# Editing a minibinder against a Streptomyces monooxygenase

The target is antibiotic biosynthesis monooxygenase from Streptomyces.

Target sequence: MQPAAIEVVRFTVDPANTDKLLAEHPRFAAAVRENCEGLRSLKLLRVDERTWIDVAEWETRAHALKAAEALPELPACRPLFALIDEGLSMDVGEIAAQD

Starting binder: MSEARRELLEGARRLAAEFEDEEFRRAILSAAEEVAREPVSDEEAREKFYGAVVLESFKFMPEQGIDGRKFSSALRRYLGR

Backbone model:
Amino acid sequence: MQPAAIEVVRFTVDPANTDKLLAEHPRFAAAVRENCEGLRSLKLLRVDERTWIDVAEWETRAHALKAAEALPELPACRPLFALIDEGLSMDVGEIAAQD
Amino acid sequence: MSEARRELLEGARRLAAEFEDEEFRRAILSAAEEVAREPVSDEEAREKFYGAVVLESFKFMPEQGIDGRKFSSALRRYLGR
């Protein structure tokens, strides 16, 4: 059994578009669940007025990587990303310890 | 093809030229070519392109070392946002 994985995406959004971001996020999550396997949870964190982090838990790292390859081809996933001013980082890690 | 669509394609070419990774360059240009042919308004085409390439950029950050700040700055410079 492969370990679960956490995907962390950090980005900025113009504060004027905060409400639109919050409206689009559940639509993005639904599109991912309908088209990709293994998403366990997706949480949008607000770091400050313009900085956000999406934290996704996947059943395995392979699920996360396969979804990352598929998402650009899914038109329903694009509106959320059109709101992003700066895509700062994206990382996927396997859970190595859980205390 | 409209002048706005030609400007989008030219901006996409300039954006892609900022990066050495051939797969990322190809992804940028492919997204621009797809959007340029869509039967939508010029503004809608630009929005679709932005969303598509921002999505692509995250795919290339961990493995290919694409710098998100450099990409976002170039996107703003060549595509106006």

Every structure and effect described here comes from a computer prediction of the interface, not from measurement.

Mutant 1. The binder gets L to A at position 55 and K to L at position 59, both in its third helix. L55 rests against the target's L71, P72, C77 and F81, and K59 against its E69. With these edits, the binder is predicted to bind more tightly, and this becomes the running best. A55 keeps only P72 and F81, while L59 touches both A68 and E69. Elsewhere, binder E38 gains a salt bridge to target R78, and binder S72 loses a hydrogen bond to target G87. The smaller alanine may let the helix settle, or leucine may cover the surface better.

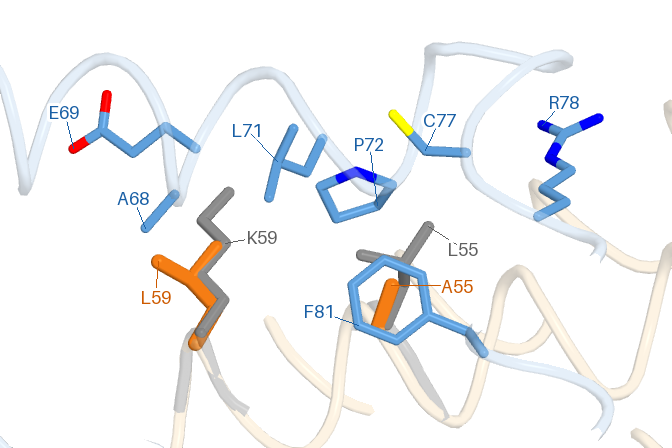
L to A at position 55 and K to L at position 59 near target A68, E69, P72 and F81, with old side chains gray, new ones orange and target residues blue. These views use one predicted model apiece and draw its polar contacts as dashes; the description keeps to bonds found in a majority of the models.

Mutant 2. The edits are A to M at position 52, which touches target R78, and S to Y at position 72, in the fourth helix, which touches target E86 and hydrogen-bonds to the D85 backbone. The predicted verdict is an impaired binder. M52 stays on R78, and Y72 spreads across target residues 84 to 87, bonding to the G87 backbone. However, binder F58 loses target S89, and the E38 salt bridge goes. The bulky ring may unsettle the fit along this strand.

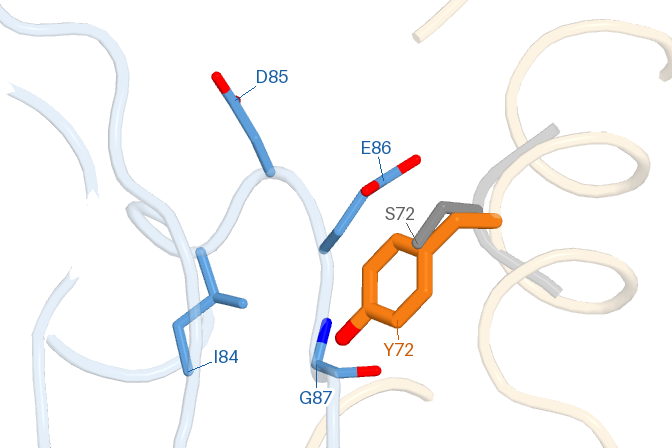
S to Y at position 72 beside target I84, D85, E86 and G87.

Mutant 3. Here P goes to I at position 62, and R to L at position 69. The binder's P62 sits on target M90, while its R69 only grazes target E86, G87 and L88. Computed binding comes out far weaker than for the running best. The binder docks differently, with I62 on target F81 and I84 and L69 near E73. The extra greasy side chains may encourage a competing arrangement.

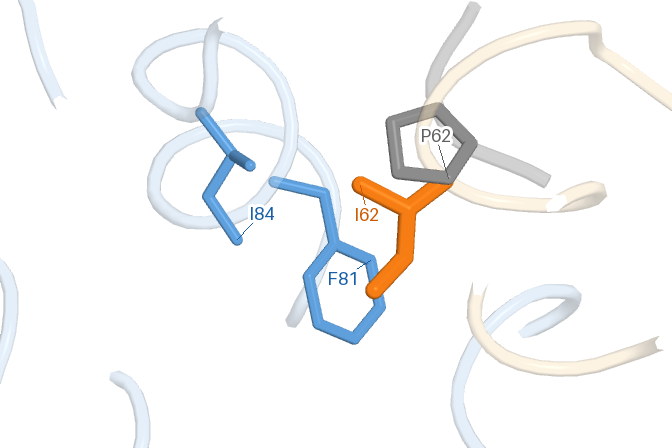
P to I at position 62 with target F81 and I84, the earlier binder overlaid on the mutant's pose.

Mutant 4. This pairs A to M at position 52, next to target R78, with P to S at position 62, on target M90. When these edits are applied, the model says binding should strengthen, so both carry forward. M52 only brushes target P72, E73 and R78, and S62 stays on M90. Binder K48 now lies against R78, S72 regains its bond to G87, and the E38 salt bridge is lost. Removing a proline may relax the helix, though neither edit is tested alone.

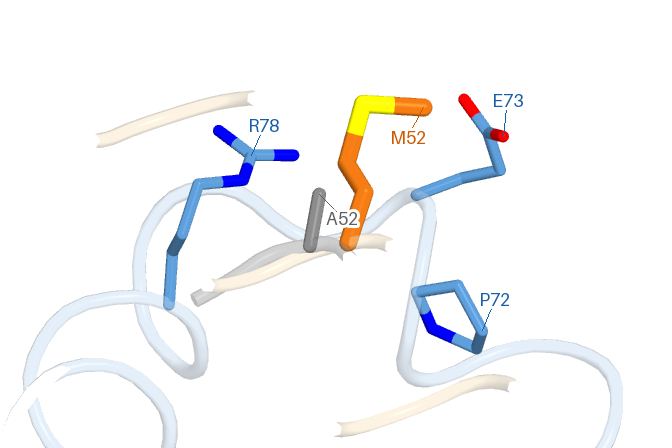
A to M at position 52 near target P72, E73 and R78.

Mutant 5. The edits are E to G at position 34, in the second helix, and K to I at position 48, in the third. Each old residue faces its own charge: E34 is near target E73, and K48 lies against target R78. The prediction flags a possible affinity gain, making this the running best. G34 has no lasting contact, and I48 packs against R78, whose long stem offers a nonpolar surface. Relief of one or both repulsions is the likely reason.

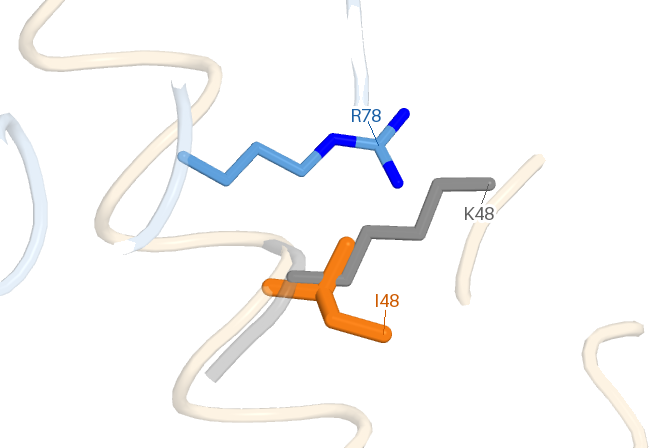
K to I at position 48 beside target R78.

Mutant 6. F goes to I at position 58, and S to A at position 72. The binder's F58 spans the target's V9, F81, I84, G87, S89 and M90, while S72 touches E86 and bonds to the G87 backbone. Predicted affinity falls. I58 reaches only V9, F81 and M90, and A72 has no hydroxyl to offer. Binder Y50 also loses a hydrogen bond to target I84, and R76 a salt bridge to E86. New contacts from binder M61 and R81 apparently cannot make up for this.

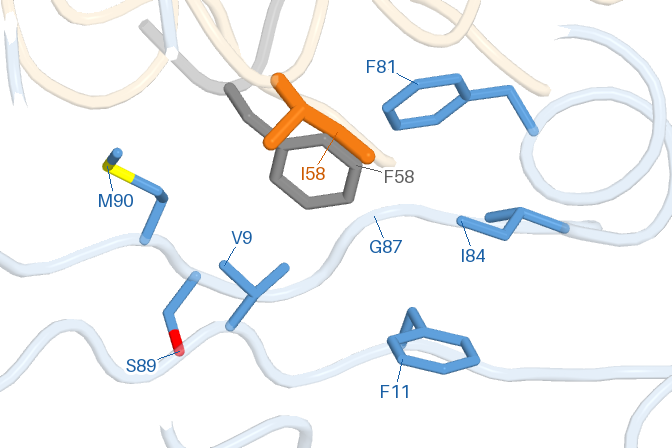
F to I at position 58 among target V9, F81, I84, G87, S89 and M90.

Mutant 7. Next come I to F at position 48, on target R78, and F to L at position 58, in the pocket around target V9 and F81. In the model, the binder appears to hold on less tightly. F48 keeps R78, but L58 lets go of I84, S89 and M90. Binder S62 gains a hydrogen bond, while S72 and R76 lose their polar links. Leucine probably fills this broad pocket less well than a flat ring.

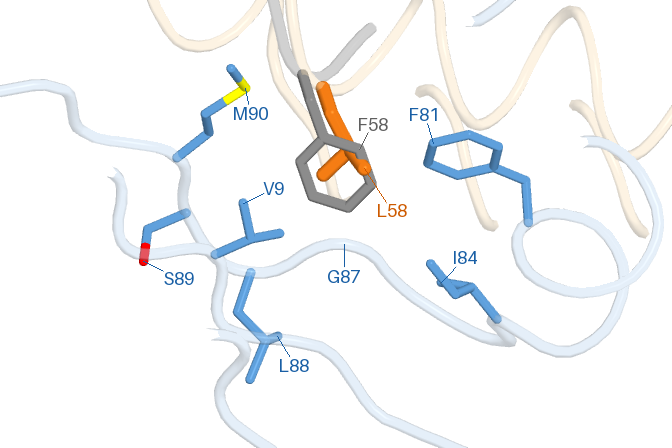
F to L at position 58 among target V9, F81, I84, G87, S89 and M90.

Mutant 8. The edits are E to M at position 47, which skims target A82, and M to L at position 52, which now rests on target R78. The computed verdict is a poorer binder. M47 still hardly reaches A82, and L52 moves over to target P72. Branched leucine may follow the arginine less easily than flexible methionine, while the new methionine at 47 finds little to cover.

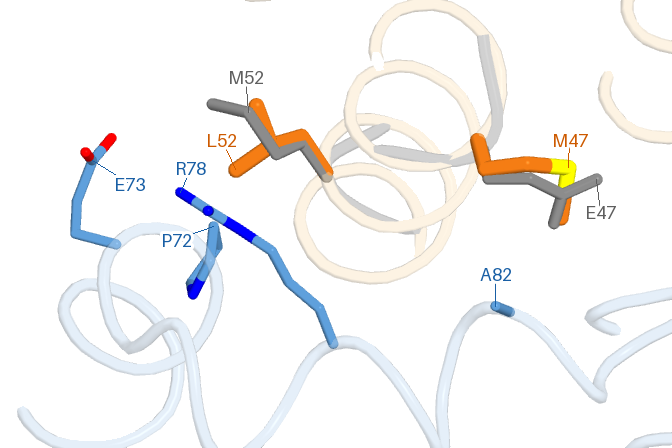
E to M at position 47 and M to L at position 52 near target P72, R78 and A82.

Mutant 9. M goes to V at position 52, on target R78, and F to M at position 58, in the target's V9 and F81 pocket. Predicted binding comes out much weaker than for the running best. V52 keeps R78, but M58 holds only V9 and G87. Binder Y50 loses its bond to target I84, M61 leaves S89, and S72 switches from G87 to D85. As in mutants 6 and 7, losing the ring seems to loosen its neighbors too.

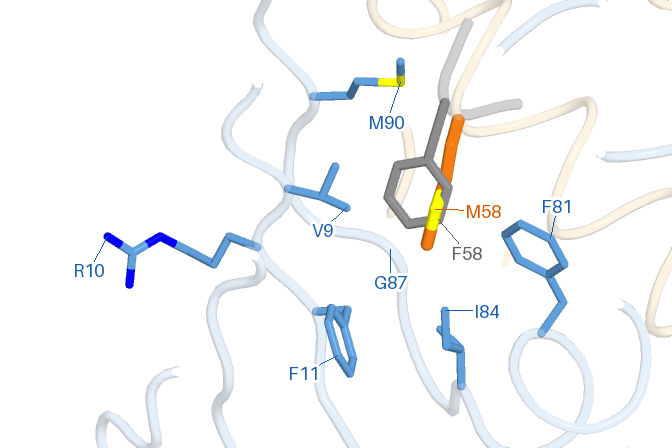
F to M at position 58 among target V9, F81, I84, G87 and M90.

Mutant 10. The edits are R to M at position 76 and R to T at position 81. The binder's R76, in the fourth helix, forms a salt bridge with target E86, and its final residue, R81, hydrogen-bonds to the target's A82 backbone. With these applied, modelled binding should weaken sharply. Neither replacement keeps a stable contact. Methionine lacks the charge and threonine the reach, so this end of the binder probably loses its tethers.

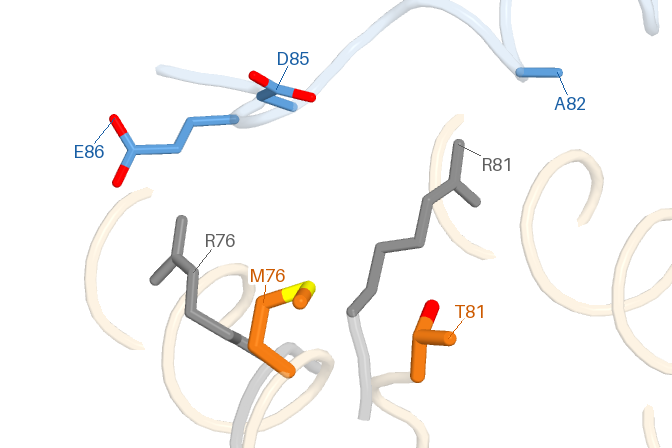
R to M at position 76 and R to T at position 81 near target A82, D85 and E86.

Mutant 11. I goes to E at position 48, on target R78, and L to F at position 59, on target A68 and E69. The prediction flags little or no change in affinity, and the running best stays. E48 forms a salt bridge with R78, and F59 touches the same pair as leucine. Both sites may be tolerant, although a gain at one could mask a loss at the other.

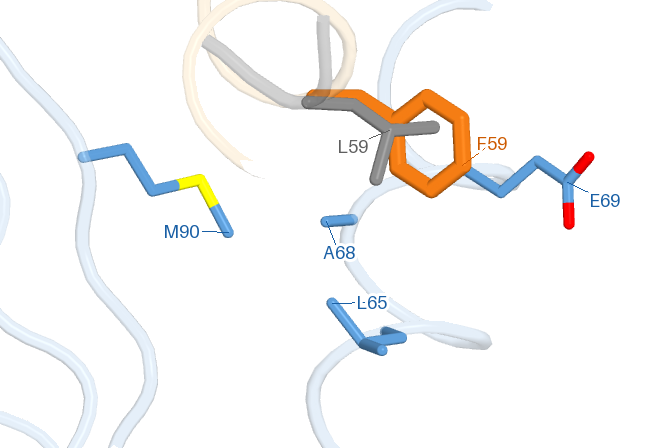
L to F at position 59 near target L65, A68, E69 and M90.

Mutant 12. The edits are E to H at position 47, just within reach of target A82, and G to P at position 68, lightly touching target G87 and L88. Computed affinity falls steeply. H47 now packs against A82, P68 meets L88, and binder R81 gains a salt bridge to target D85, but S72 loses its bond to G87. Rigid proline may distort the fourth helix where glycine fits easily, outweighing the added contacts.

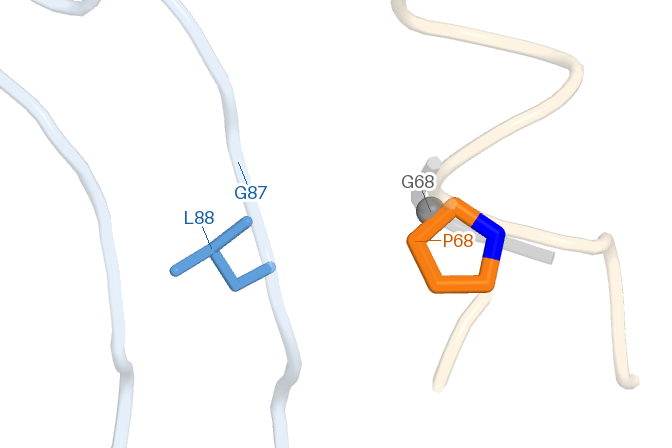
G to P at position 68 beside target G87 and L88.

Mutant 13. This combines M to L at position 52, on target R78, with R to L at position 69, at the fringe of target G87 and L88. The binder is predicted to bind far less tightly. The model cannot place it with confidence, so there are no new contacts to read. Mutant 3 also carries L69 and fares badly, which casts suspicion on that edit, though the arginine's faint contacts do not explain why.

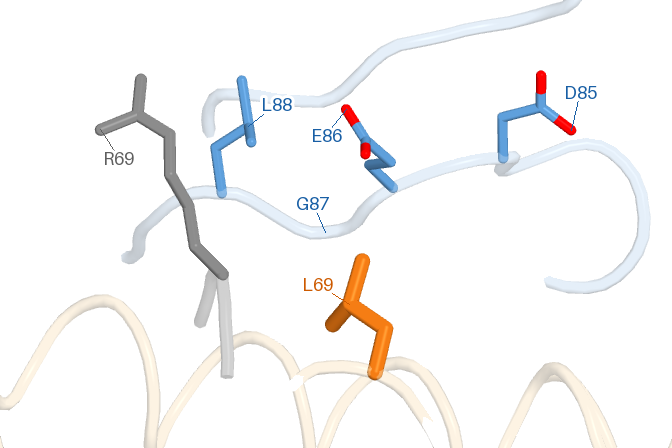
R to L at position 69 near target D85, E86, G87 and L88, with the mutant overlaid on the earlier design's pose.

Mutant 14. M goes to S at position 52, on target R78, and E to D at position 63. The binder's E63 forms a salt bridge with target R61 and leans on L65. The modelled verdict is a weaker binder. S52 only grazes target P72, D63 holds no lasting contact, and binder L59 slips off target A68. Both new side chains are probably too short for the old partners.

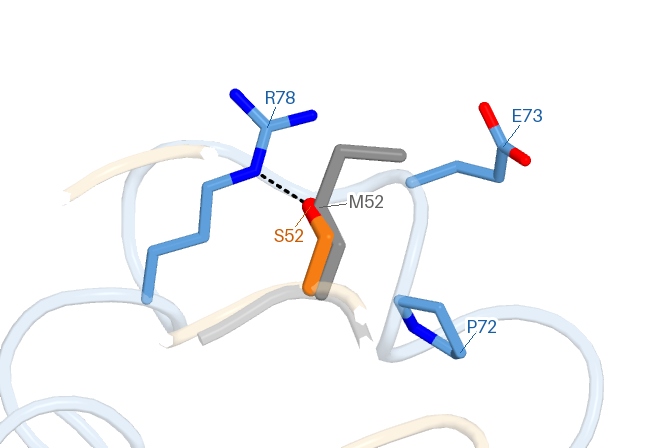
M to S at position 52 near target P72, E73 and R78.

Mutant 15. The edits are L to K at position 59, on target A68 and E69, and E to L at position 63, which meets target R61 and L65. Binding is computed to be weaker than for the running best. K59 keeps both neighbors and adds a salt bridge to E69, while L63 only brushes L65 and E69. The new charge pair apparently does not repay the loss of the R61 bridge, the leucine at 59, or both.

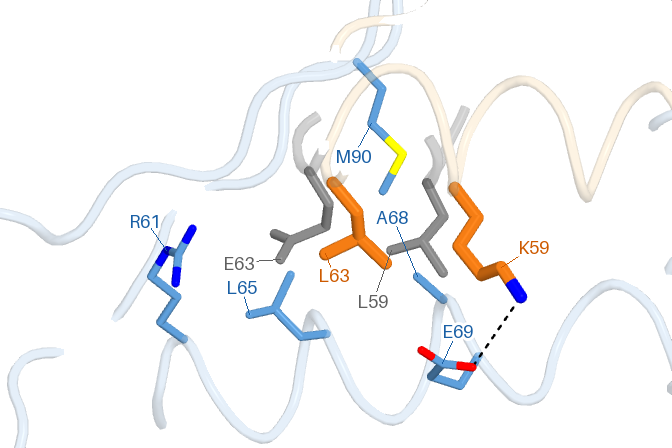
L to K at position 59 and E to L at position 63 near target R61, L65, A68 and E69.

Mutant 16. Y goes to E at position 50, and M to R at position 61. The binder's Y50 lies on target A82 and bonds to the I84 backbone, while M61 covers target G87 and S89. With these edits, predicted binding weakens greatly. No reliable docking arrangement emerges. Both edits put charges where largely nonpolar side chains sat against the target, and burying either could be costly.

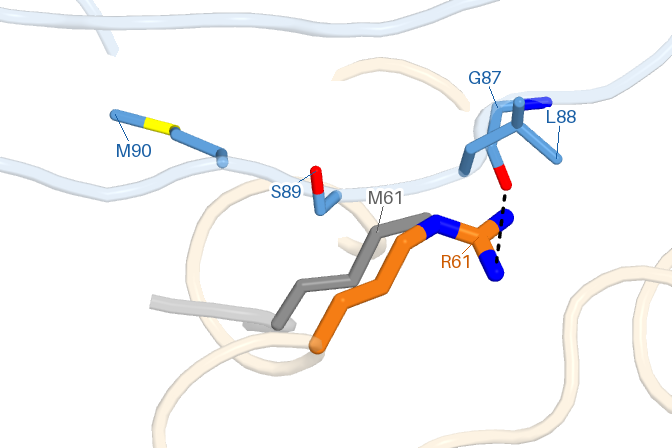
M to R at position 61 near target G87, L88, S89 and M90.

Mutant 17. The edits are E to Q at position 56, which touches target P72 close to the like-charged E73, and E to D at position 63, the partner of target R61 and L65. The prediction flags a possible affinity loss. Q56 keeps P72 and removes the repulsion, but D63 again loses its contacts. Aspartate is one carbon shorter than glutamate, and the lost reach probably outweighs any relief at 56.

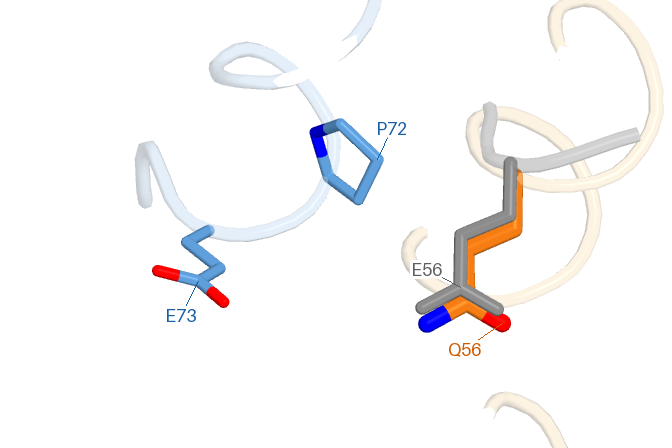
E to Q at position 56 beside target P72 and E73.

The best design overall is mutant 5, which carries G34, I48, M52, A55, L59 and S62. It is predicted to bind far better than the starting binder, with a confidently modelled interface.

Final binder: MSEARRELLEGARRLAAEFEDEEFRRAILSAAEGVAREPVSDEEAREIFYGMVVAESFLFMSEQGIDGRKFSSALRRYLGR

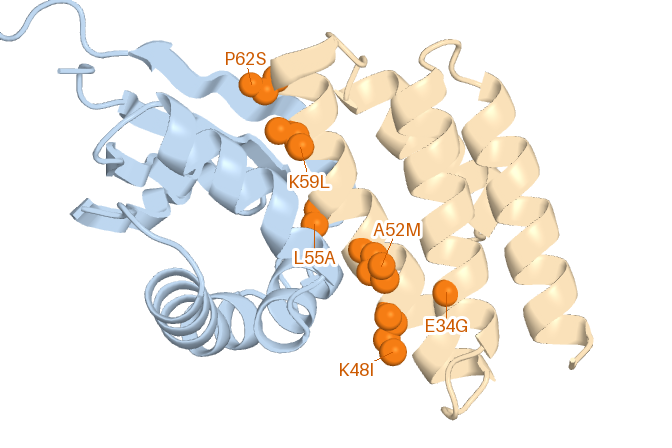
The final complex, with the target pale blue, the binder pale orange and the side chains that differ from the start as orange spheres.

So what does this target want? Since edits come in pairs, single-site lessons are inferences. The predictions favor a binder whose third helix puts an aromatic F58 into the pocket around target V9, F81, I84 and M90, with Y50, V54 and M61 packed alongside. They favor small residues at binder positions 55 and 62, methionine at 52 and a hydrophobic side chain at 59. Position 48, facing target R78, seems to accept isoleucine or glutamate.

Around that core, the predictions favor keeping the binder's polar links: a full-length E63 to target R61, S72 to the G87 backbone, R76 to E86 and R81 to the A82 backbone. They argue against like charges at binder positions 34 and 48, non-aromatic replacements at 58, charges at 50 and 61, proline at 68, leucine at 69 and a bulky ring at 72.